A minibinder against a thioesterase II family protein

The starting design was a helical binder of 81 residues, modelled against a thioesterase II family protein from Eubacteriales. Every structure and effect described here is a computer prediction, and none has been confirmed by experiment.

Target sequence: MSPIKLICLPYAGGSVSMYRDWSRKTGEPIEVELIELAGRGVRYKEPAYKTFNEMIDDIFNKCKLVIGDSDFSFFGYSMGSILAFELSRQFKIRLCKEPNHLFVAASNAPQISYEMSQKQFGNLSIAELDERIIKMGGIPDEIKSNQAYFELCMSLIRHDLDIACNYHYSNIPYQLNCEVTVLCGKDDPQVDMKRITEWDNTTLEKCSYYFFEGDHFFIREFDDEIIKVVNHQLKANTN

Starting binder: MKKKEEKIKLIRYLLADFLIQLPPPNQGKAIKILIKFFDGKGDVIDDEEKLKEIRKELSDYMDEEDVDIIFDIIYDVIKED

The predicted pose of the binder on its target:
Amino acid sequence: MSPIKLICLPYAGGSVSMYRDWSRKTGEPIEVELIELAGRGVRYKEPAYKTFNEMIDDIFNKCKLVIGDSDFSFFGYSMGSILAFELSRQFKIRLCKEPNHLFVAASNAPQISYEMSQKQFGNLSIAELDERIIKMGGIPDEIKSNQAYFELCMSLIRHDLDIACNYHYSNIPYQLNCEVTVLCGKDDPQVDMKRITEWDNTTLEKCSYYFFEGDHFFIREFDDEIIKVVNHQLKANTN
Amino acid sequence: MKKKEEKIKLIRYLLADFLIQLPPPNQGKAIKILIKFFDGKGDVIDDEEKLKEIRKELSDYMDEEDVDIIFDIIYDVIKED
């Protein structure tokens, strides 16, 4: 039985630390591959990306190396969902390879996500952007009350959001040939739940929807349950 | 002096990124430990007794694998030229 590579991609300001337990908890045949973005974690010395295309090209080249000839799937969270979708498109166009499965969390479909990010973050002053980031709920009170740590966290989040807001979803239709699993927090203000089923339009195959108690950062409390969904979808497909 | 302060800043950043991912009850407690020991001007990175104390306090709120990751981060930053 050949392994299935699972590439996990973070939210804005996040790092591979989001998925630190996933290799241990998923188990064979799933091999979790964590690809760090520039400017954080072990890559903290590298300059930040200037454009969405730089970010995608960097991740694509690293994914290409770790995937090789293996079966693979993507898991993306928030910004990472859009990265995962775009990487799937890039693999099809450039390598004629497609993922076995696409997992997306805390995000509307790419065409809607672009529209919503422009409405939420477009044309904001730095102060307005900071207020919006704080309202998303991802920054612990202990960090918010410590100016030095707050500035460090906010700098990376601002940068990633600026990059993500410049993503332009192509009007050229693209549909995956793999199943898509969508995971969302029921109380996530960043997701339009009325339009969450627009993910159906991204694939010719089945979309499955899972809803969790919590907000945009439900992964921090429900990672075990999310991993159970991943295991169910990937291990059932390998039989 | 500047080099030591830069190391403390980097340690705080890398640890904060890791600690944010903990479940909320342990997240807050671990972040308070980070602030308690690394908000100063760098005497902690030269003090093995304080580093042992940090390890002991963190072990109350996270498993040994996570504590090992934290200390790998700390020592990697300390030994940079």

The binder's first helix lay across the target's loops around Tyr11 and Gly41 and touched its helix bearing Tyr149 and Leu152. The second helix covered target Pro140, Glu142 and Ile143. Acidic residues on the fifth formed salt bridges with target Arg20 and Arg24. Each step mutated the best design so far, called the reference.

The first step combined R12Q, G28K and I73N. Binder Arg12 had rested on target Tyr149, Gly28 had grazed target Glu142, and Ile73 had no steady partner. Predicted affinity increased, and the variant became the reference. Gln12 stayed on Tyr149, Lys28 lay against Glu142, and Asn73 hydrogen-bonded to the target's Gly41 backbone while touching its Tyr44. The added contacts plausibly helped, though no mutation could be credited alone.

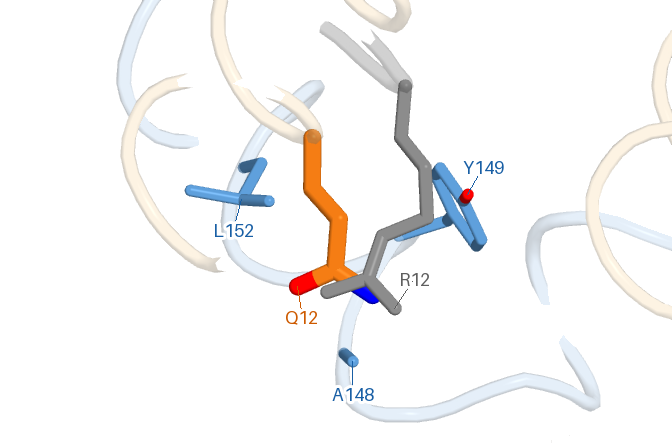
R12Q near target Tyr149 and Leu152, with the old side chain in gray, the new one in orange and target residues in blue. Only one of the repeated predictions is pictured each time, with dashes for its possible hydrogen bonds; the description keeps to bonds found in a majority of the models.

D17Q and L34F came next. Binder Asp17 had only brushed target Gly13, Arg40, Gly41 and Leu156, while Leu34 had leaned on target Tyr149. Predicted affinity was about the same, so the reference stood. Gln17 reached the target's Gly39 backbone and settled against Arg40 and Leu156, but Phe34 kept little contact with Tyr149. Gains and losses may have cancelled.

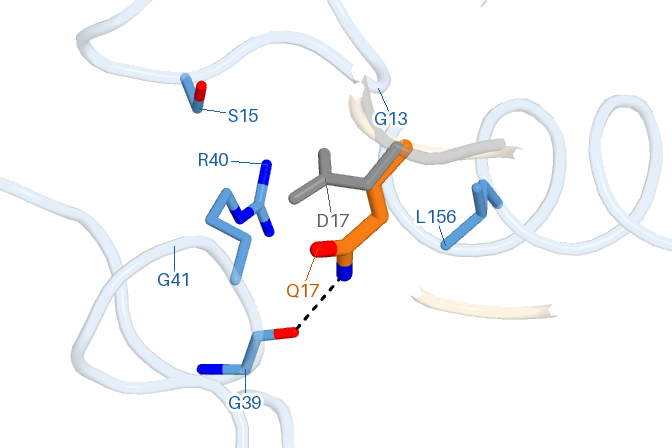
D17Q beside target Gly39, Arg40 and Leu156.

I20R, Q21S and I31V were then made together. Binder Ile20 had touched target Gly13 and Cys153, Gln21 had hydrogen-bonded to target Ser15, Ser17 and Met18, and Ile31 had covered target Pro140, Glu142 and Ile143. The variant came out behind in the prediction. The binder's new Arg20 sat close to the like charge of target Arg220, Ser21 bonded to target Ser17 and Arg20 but left Ser15 and Met18, and Val31 retained only Glu142. Repulsion and lost packing were both plausible costs.

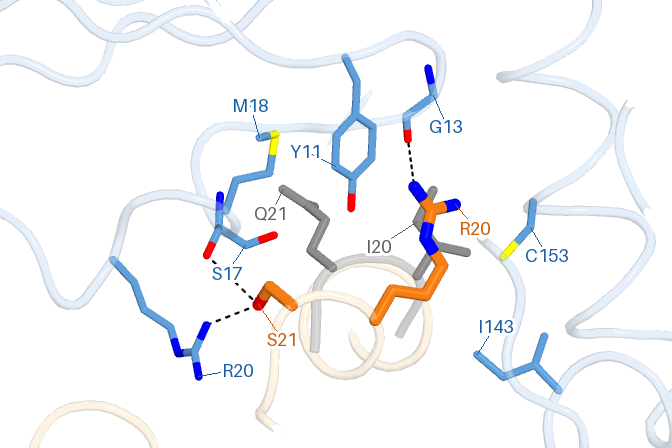
I20R and Q21S among target Gly13, Ser17, Met18, Arg20 and Cys153.

L19V shortened a first-helix residue that had only just reached target Tyr149. The modelled interaction was essentially unchanged, and the mutation was not kept. Val19 had no steady partner, suggesting that the leucine's faint contact had been worth little.

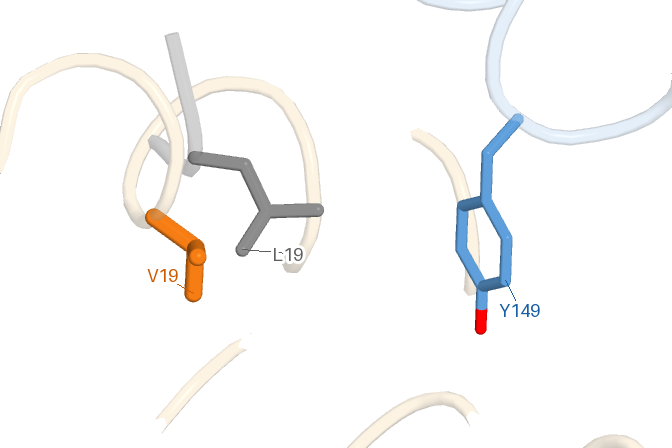
L19V near target Tyr149.

The next step paired A16V with F18Q in the first helix. Binder Ala16 had scarcely reached target Leu152 and Cys153, and Phe18 had lain on target Ser17 and Gly41. The modelled interaction got stronger, and both mutations entered the reference. Val16 packed against target Ile143, Tyr149 and Cys153, while Gln18 hydrogen-bonded to target Ser15 and Ser17. Each seemed to suit its surroundings, a branched hydrocarbon filling a nonpolar gap and an amide meeting two serines.

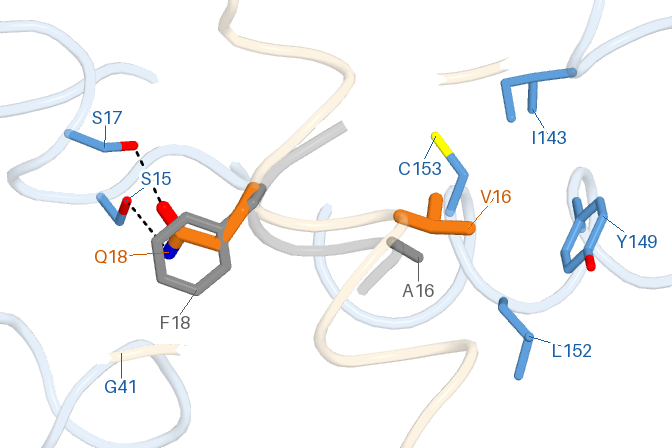
A16V and F18Q with target Ser15, Ser17, Ile143, Tyr149 and Cys153.

L14S and V77W altered two binder residues that had both packed against target Tyr44. Predicted affinity decreased sharply. Ser14 lost steady contact with the target, although Trp77 still touched Tyr44 and added a hydrogen bond to it. Removing the leucine's nonpolar cover from the ring was a likely cost, but the bulky tryptophan could also have contributed.

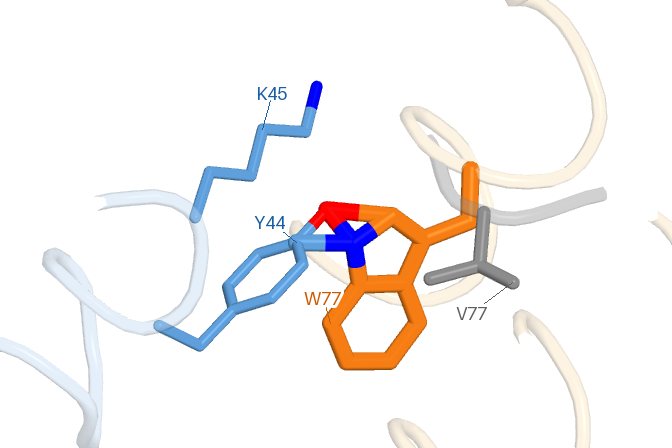
V77W beside target Tyr44 and Lys45.

I31M was tested alone, replacing a second-helix isoleucine that had sat on target Pro140 and Ile143. This design came out behind in the prediction. Met31 lay against target Glu142 and Tyr149 instead, and binder Val16 also lost Ile143. The branched isoleucine apparently fitted the nonpolar patch better than a long, flexible chain did.

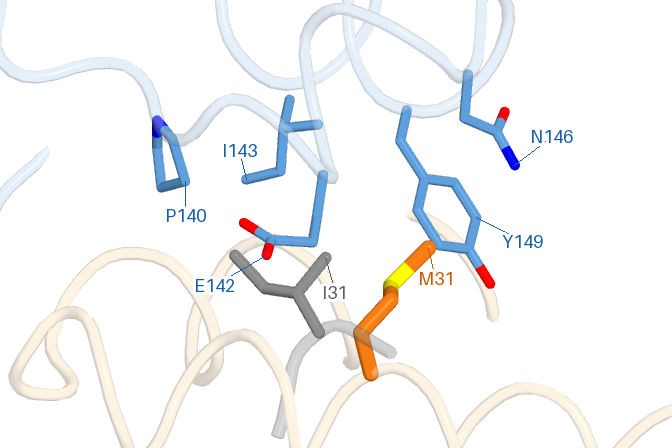
I31M among target Pro140, Glu142, Ile143 and Tyr149.

V16A and Q18F restored two starting residues, accompanied by K28S. Binder Val16 had touched target Ile143, Tyr149 and Cys153, Gln18 had bonded to target Ser15 and Ser17, and Lys28 had rested on target Glu142. The modelled interaction got weaker. Ala16 barely reached Cys153, Phe18 traded the hydrogen bonds for packing, and Ser28 hydrogen-bonded to Glu142. The result supported the valine and glutamine as a pair, without separating them or clearing K28S.

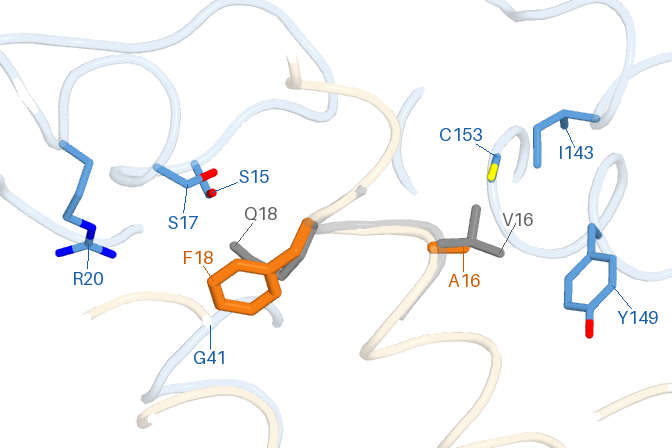
V16A and Q18F near target Ser15, Ser17, Tyr149 and Cys153.

L34A trimmed the second-helix leucine that had leaned on target Tyr149. The variant came out ahead in the prediction and became the reference. Ala34 hydrogen-bonded to Tyr149 through its own backbone, and binder Asp17 gained contacts with target Arg40 and Gly41, although a few contacts elsewhere disappeared. Since phenylalanine had brought no evident benefit here, a small side chain perhaps left the tyrosine more room to approach the main chain.

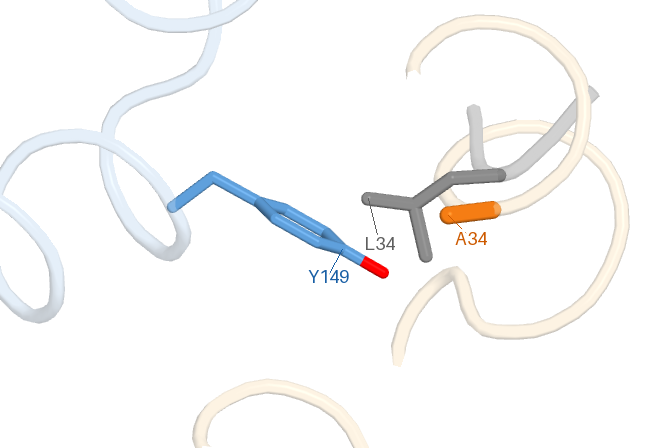
L34A next to target Tyr149.

Y13T, F38M and D66E followed. Binder Tyr13 had bonded to the target's Gly39 backbone and touched its Leu156, the Phe38 backbone had bonded to target Tyr149, and Asp66 had formed a salt bridge with target Arg20. The modelled interaction got much weaker. Thr13 only grazed target Leu152, and Met38 hardly met Tyr149. Glu66 kept the salt bridge but lay near the like charge of target Asp21. Losing two aromatic residues and adding repulsion could all have mattered.

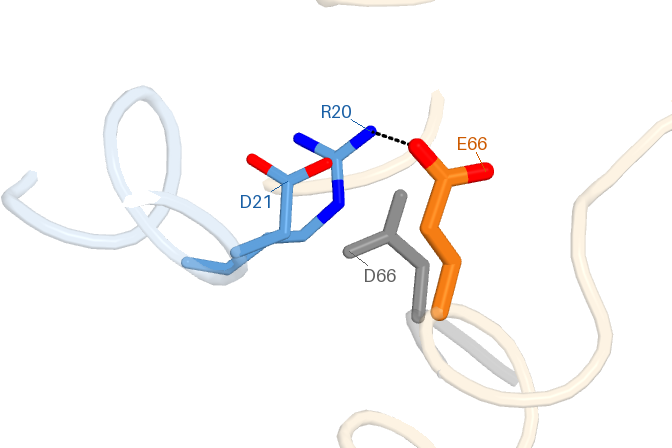
D66E near target Arg20 and Asp21, with the old binder laid onto the new pose.

D17N was then paired with K41D. Binder Asp17 had touched target Arg40 and bonded to the target's Gly41 backbone, whereas the binder's Lys41, in a loop, had no steady partner. Predicted affinity decreased. Asn17 made only faint contacts, Asp41 found no partner, and the bond from binder Ala34 to target Tyr149 disappeared. The lost bonds may have been responsible, but the two mutations could not be told apart.

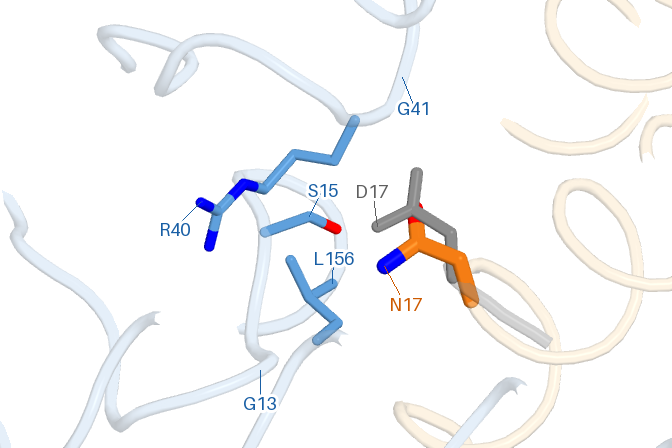
D17N near target Arg40, Gly41 and Leu156.

Another step combined D17N with I20L and D39N. Binder Asp17 had the same contacts as before, Ile20 had touched target Cys153 and bonded through its backbone to target Arg220, and Asp39 had no steady partner. Predicted affinity increased, and all three mutations were carried forward. This time Asn17 bonded to the target's Gly13 backbone and touched its Leu156. Leu20 kept the isoleucine's contacts and added target Pro140, while Asn39 remained free. Better nonpolar packing may have helped, and the value of D17N appeared to depend on its companions.

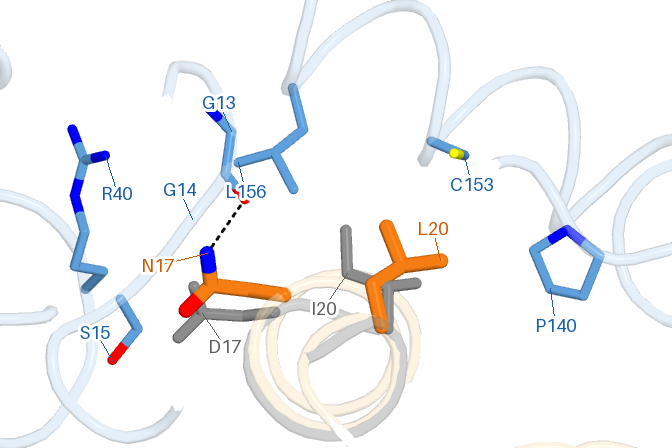
I20L and D17N with target Gly13, Pro140, Cys153 and Leu156.

P25K, I31M and K79N were tried next. Binder Pro25 and Lys79 had made no steady target contact, and Ile31 had still covered target Pro140 and Ile143. The modelled interaction got weaker. Lys25 and Asn79 found no partners, while Met31 touched target Ile143 and Tyr149 but left Pro140. Every replacement of Ile31 had lost that proline, making it a likely common cause.

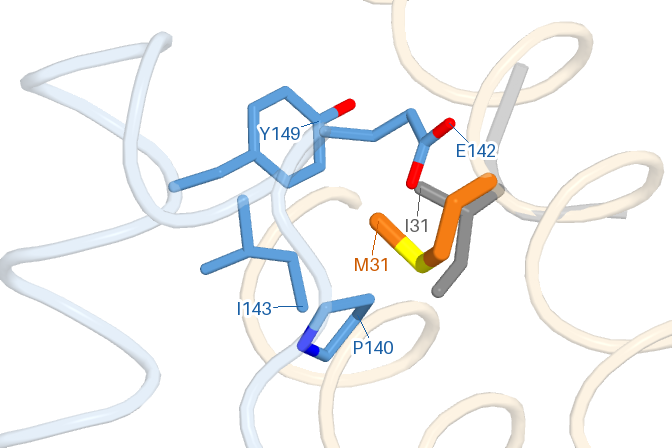
I31M with target Pro140, Ile143 and Tyr149.

D63E lengthened a binder loop residue that had rested on target Arg20. Predicted affinity hardly moved, and the reference was retained. Glu63 added a salt bridge with target Arg24 but also approached target Asp21, so attraction and repulsion may have balanced.

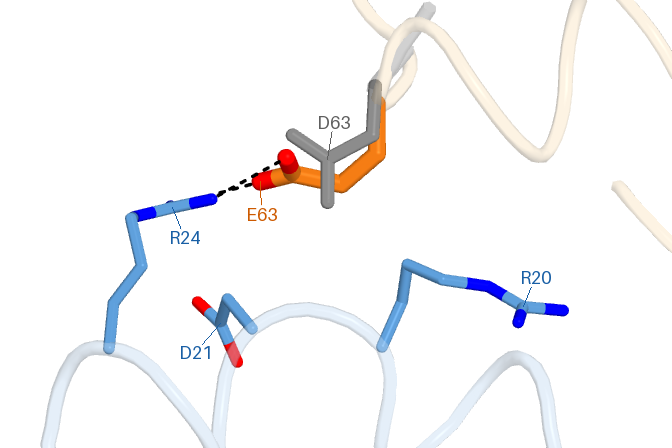
D63E among target Arg20, Asp21 and Arg24.

K9R, V16K and Q18R all fell in the first helix. Binder Lys9 had grazed target Leu152, Val16 had packed against target Tyr149 and Cys153, and Gln18 by then only brushed target Ser17. The variant came out far behind in the prediction. No reliable placement of the binder emerged, so its contacts could not be read. A long, charged lysine in the valine's nonpolar site was one plausible cause.

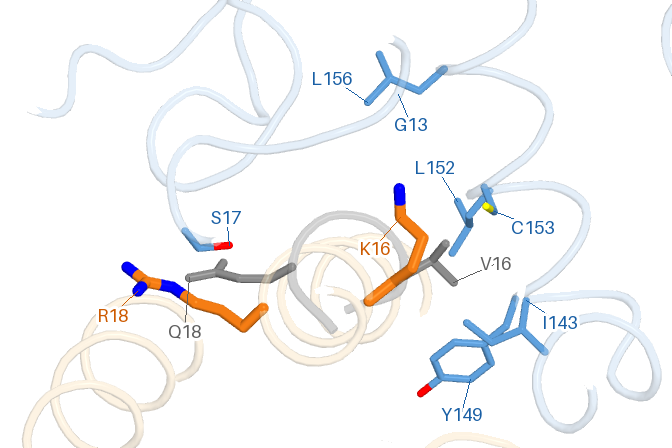
V16K and Q18R near target Ser17, Tyr149 and Cys153.

K9L, L15S and L22E changed three binder residues that had lightly touched target Leu152, Tyr149 and Arg220, respectively. Predicted affinity decreased steeply. The model could not place this binder with confidence either, and such slight contacts did not explain the loss. The two original leucines may have supported the binder's own fold.

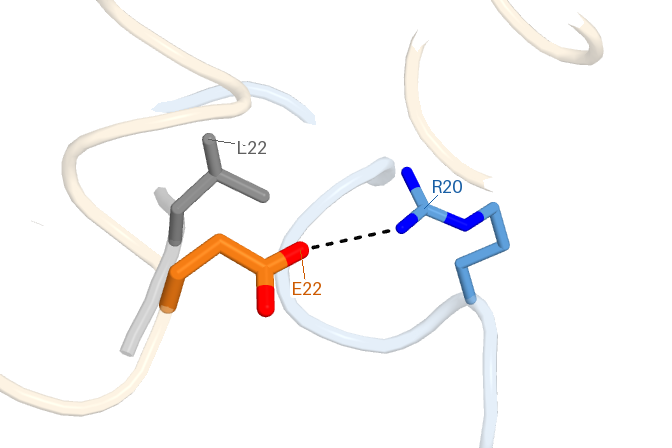
L22E near target Arg20.

The best design overall carried R12Q, A16V, D17N, F18Q, I20L, G28K, L34A, D39N and I73N. It came out far ahead of the start in the prediction, with a confidently modelled interface.

Final binder: MKKKEEKIKLIQYLLVNQLLQLPPPNQKKAIKIAIKFFNGKGDVIDDEEKLKEIRKELSDYMDEEDVDIIFDNIYDVIKED

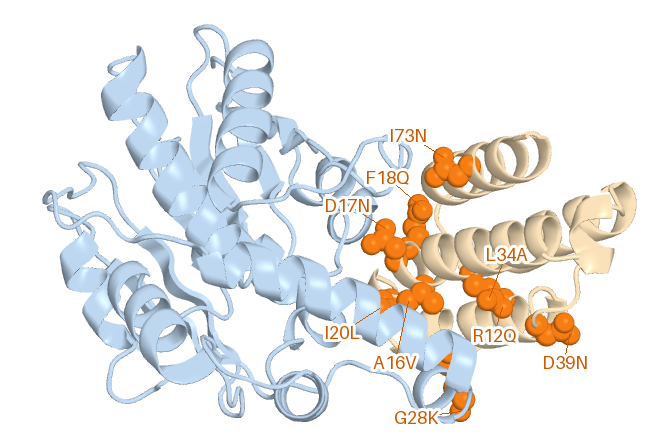
The whole final complex, with the target in pale blue, the binder in pale orange and side chains that differ from the start as orange spheres.

The predictions favored compact nonpolar side chains, binder Val16, Leu20 and Ile31, on the target surface formed by Pro140, Ile143, Tyr149 and Cys153. They also favored a small residue at binder position 34, whose backbone joined that of Phe38 in bonding to target Tyr149. The preferred designs kept binder Tyr13 against the target's Leu152 and Leu156, and binder Leu14 and Val77 against its Tyr44. Amides suited the target's loops, with binder Asn17, Gln21 and Asn73 hydrogen-bonding to target Gly13, Tyr11 and Gly41, while binder Glu65 and Asp66 met the charge of target Arg20.

The predictions disfavored methionine at binder position 31 most directly. Because the other suspect mutations came in groups, the evidence was less certain against positive charge at binder positions 16 and 20, small polar residues at 13 and 14, and the loss of Leu15 and Leu22. Longer acids reaching toward target Asp21 brought no predicted gain.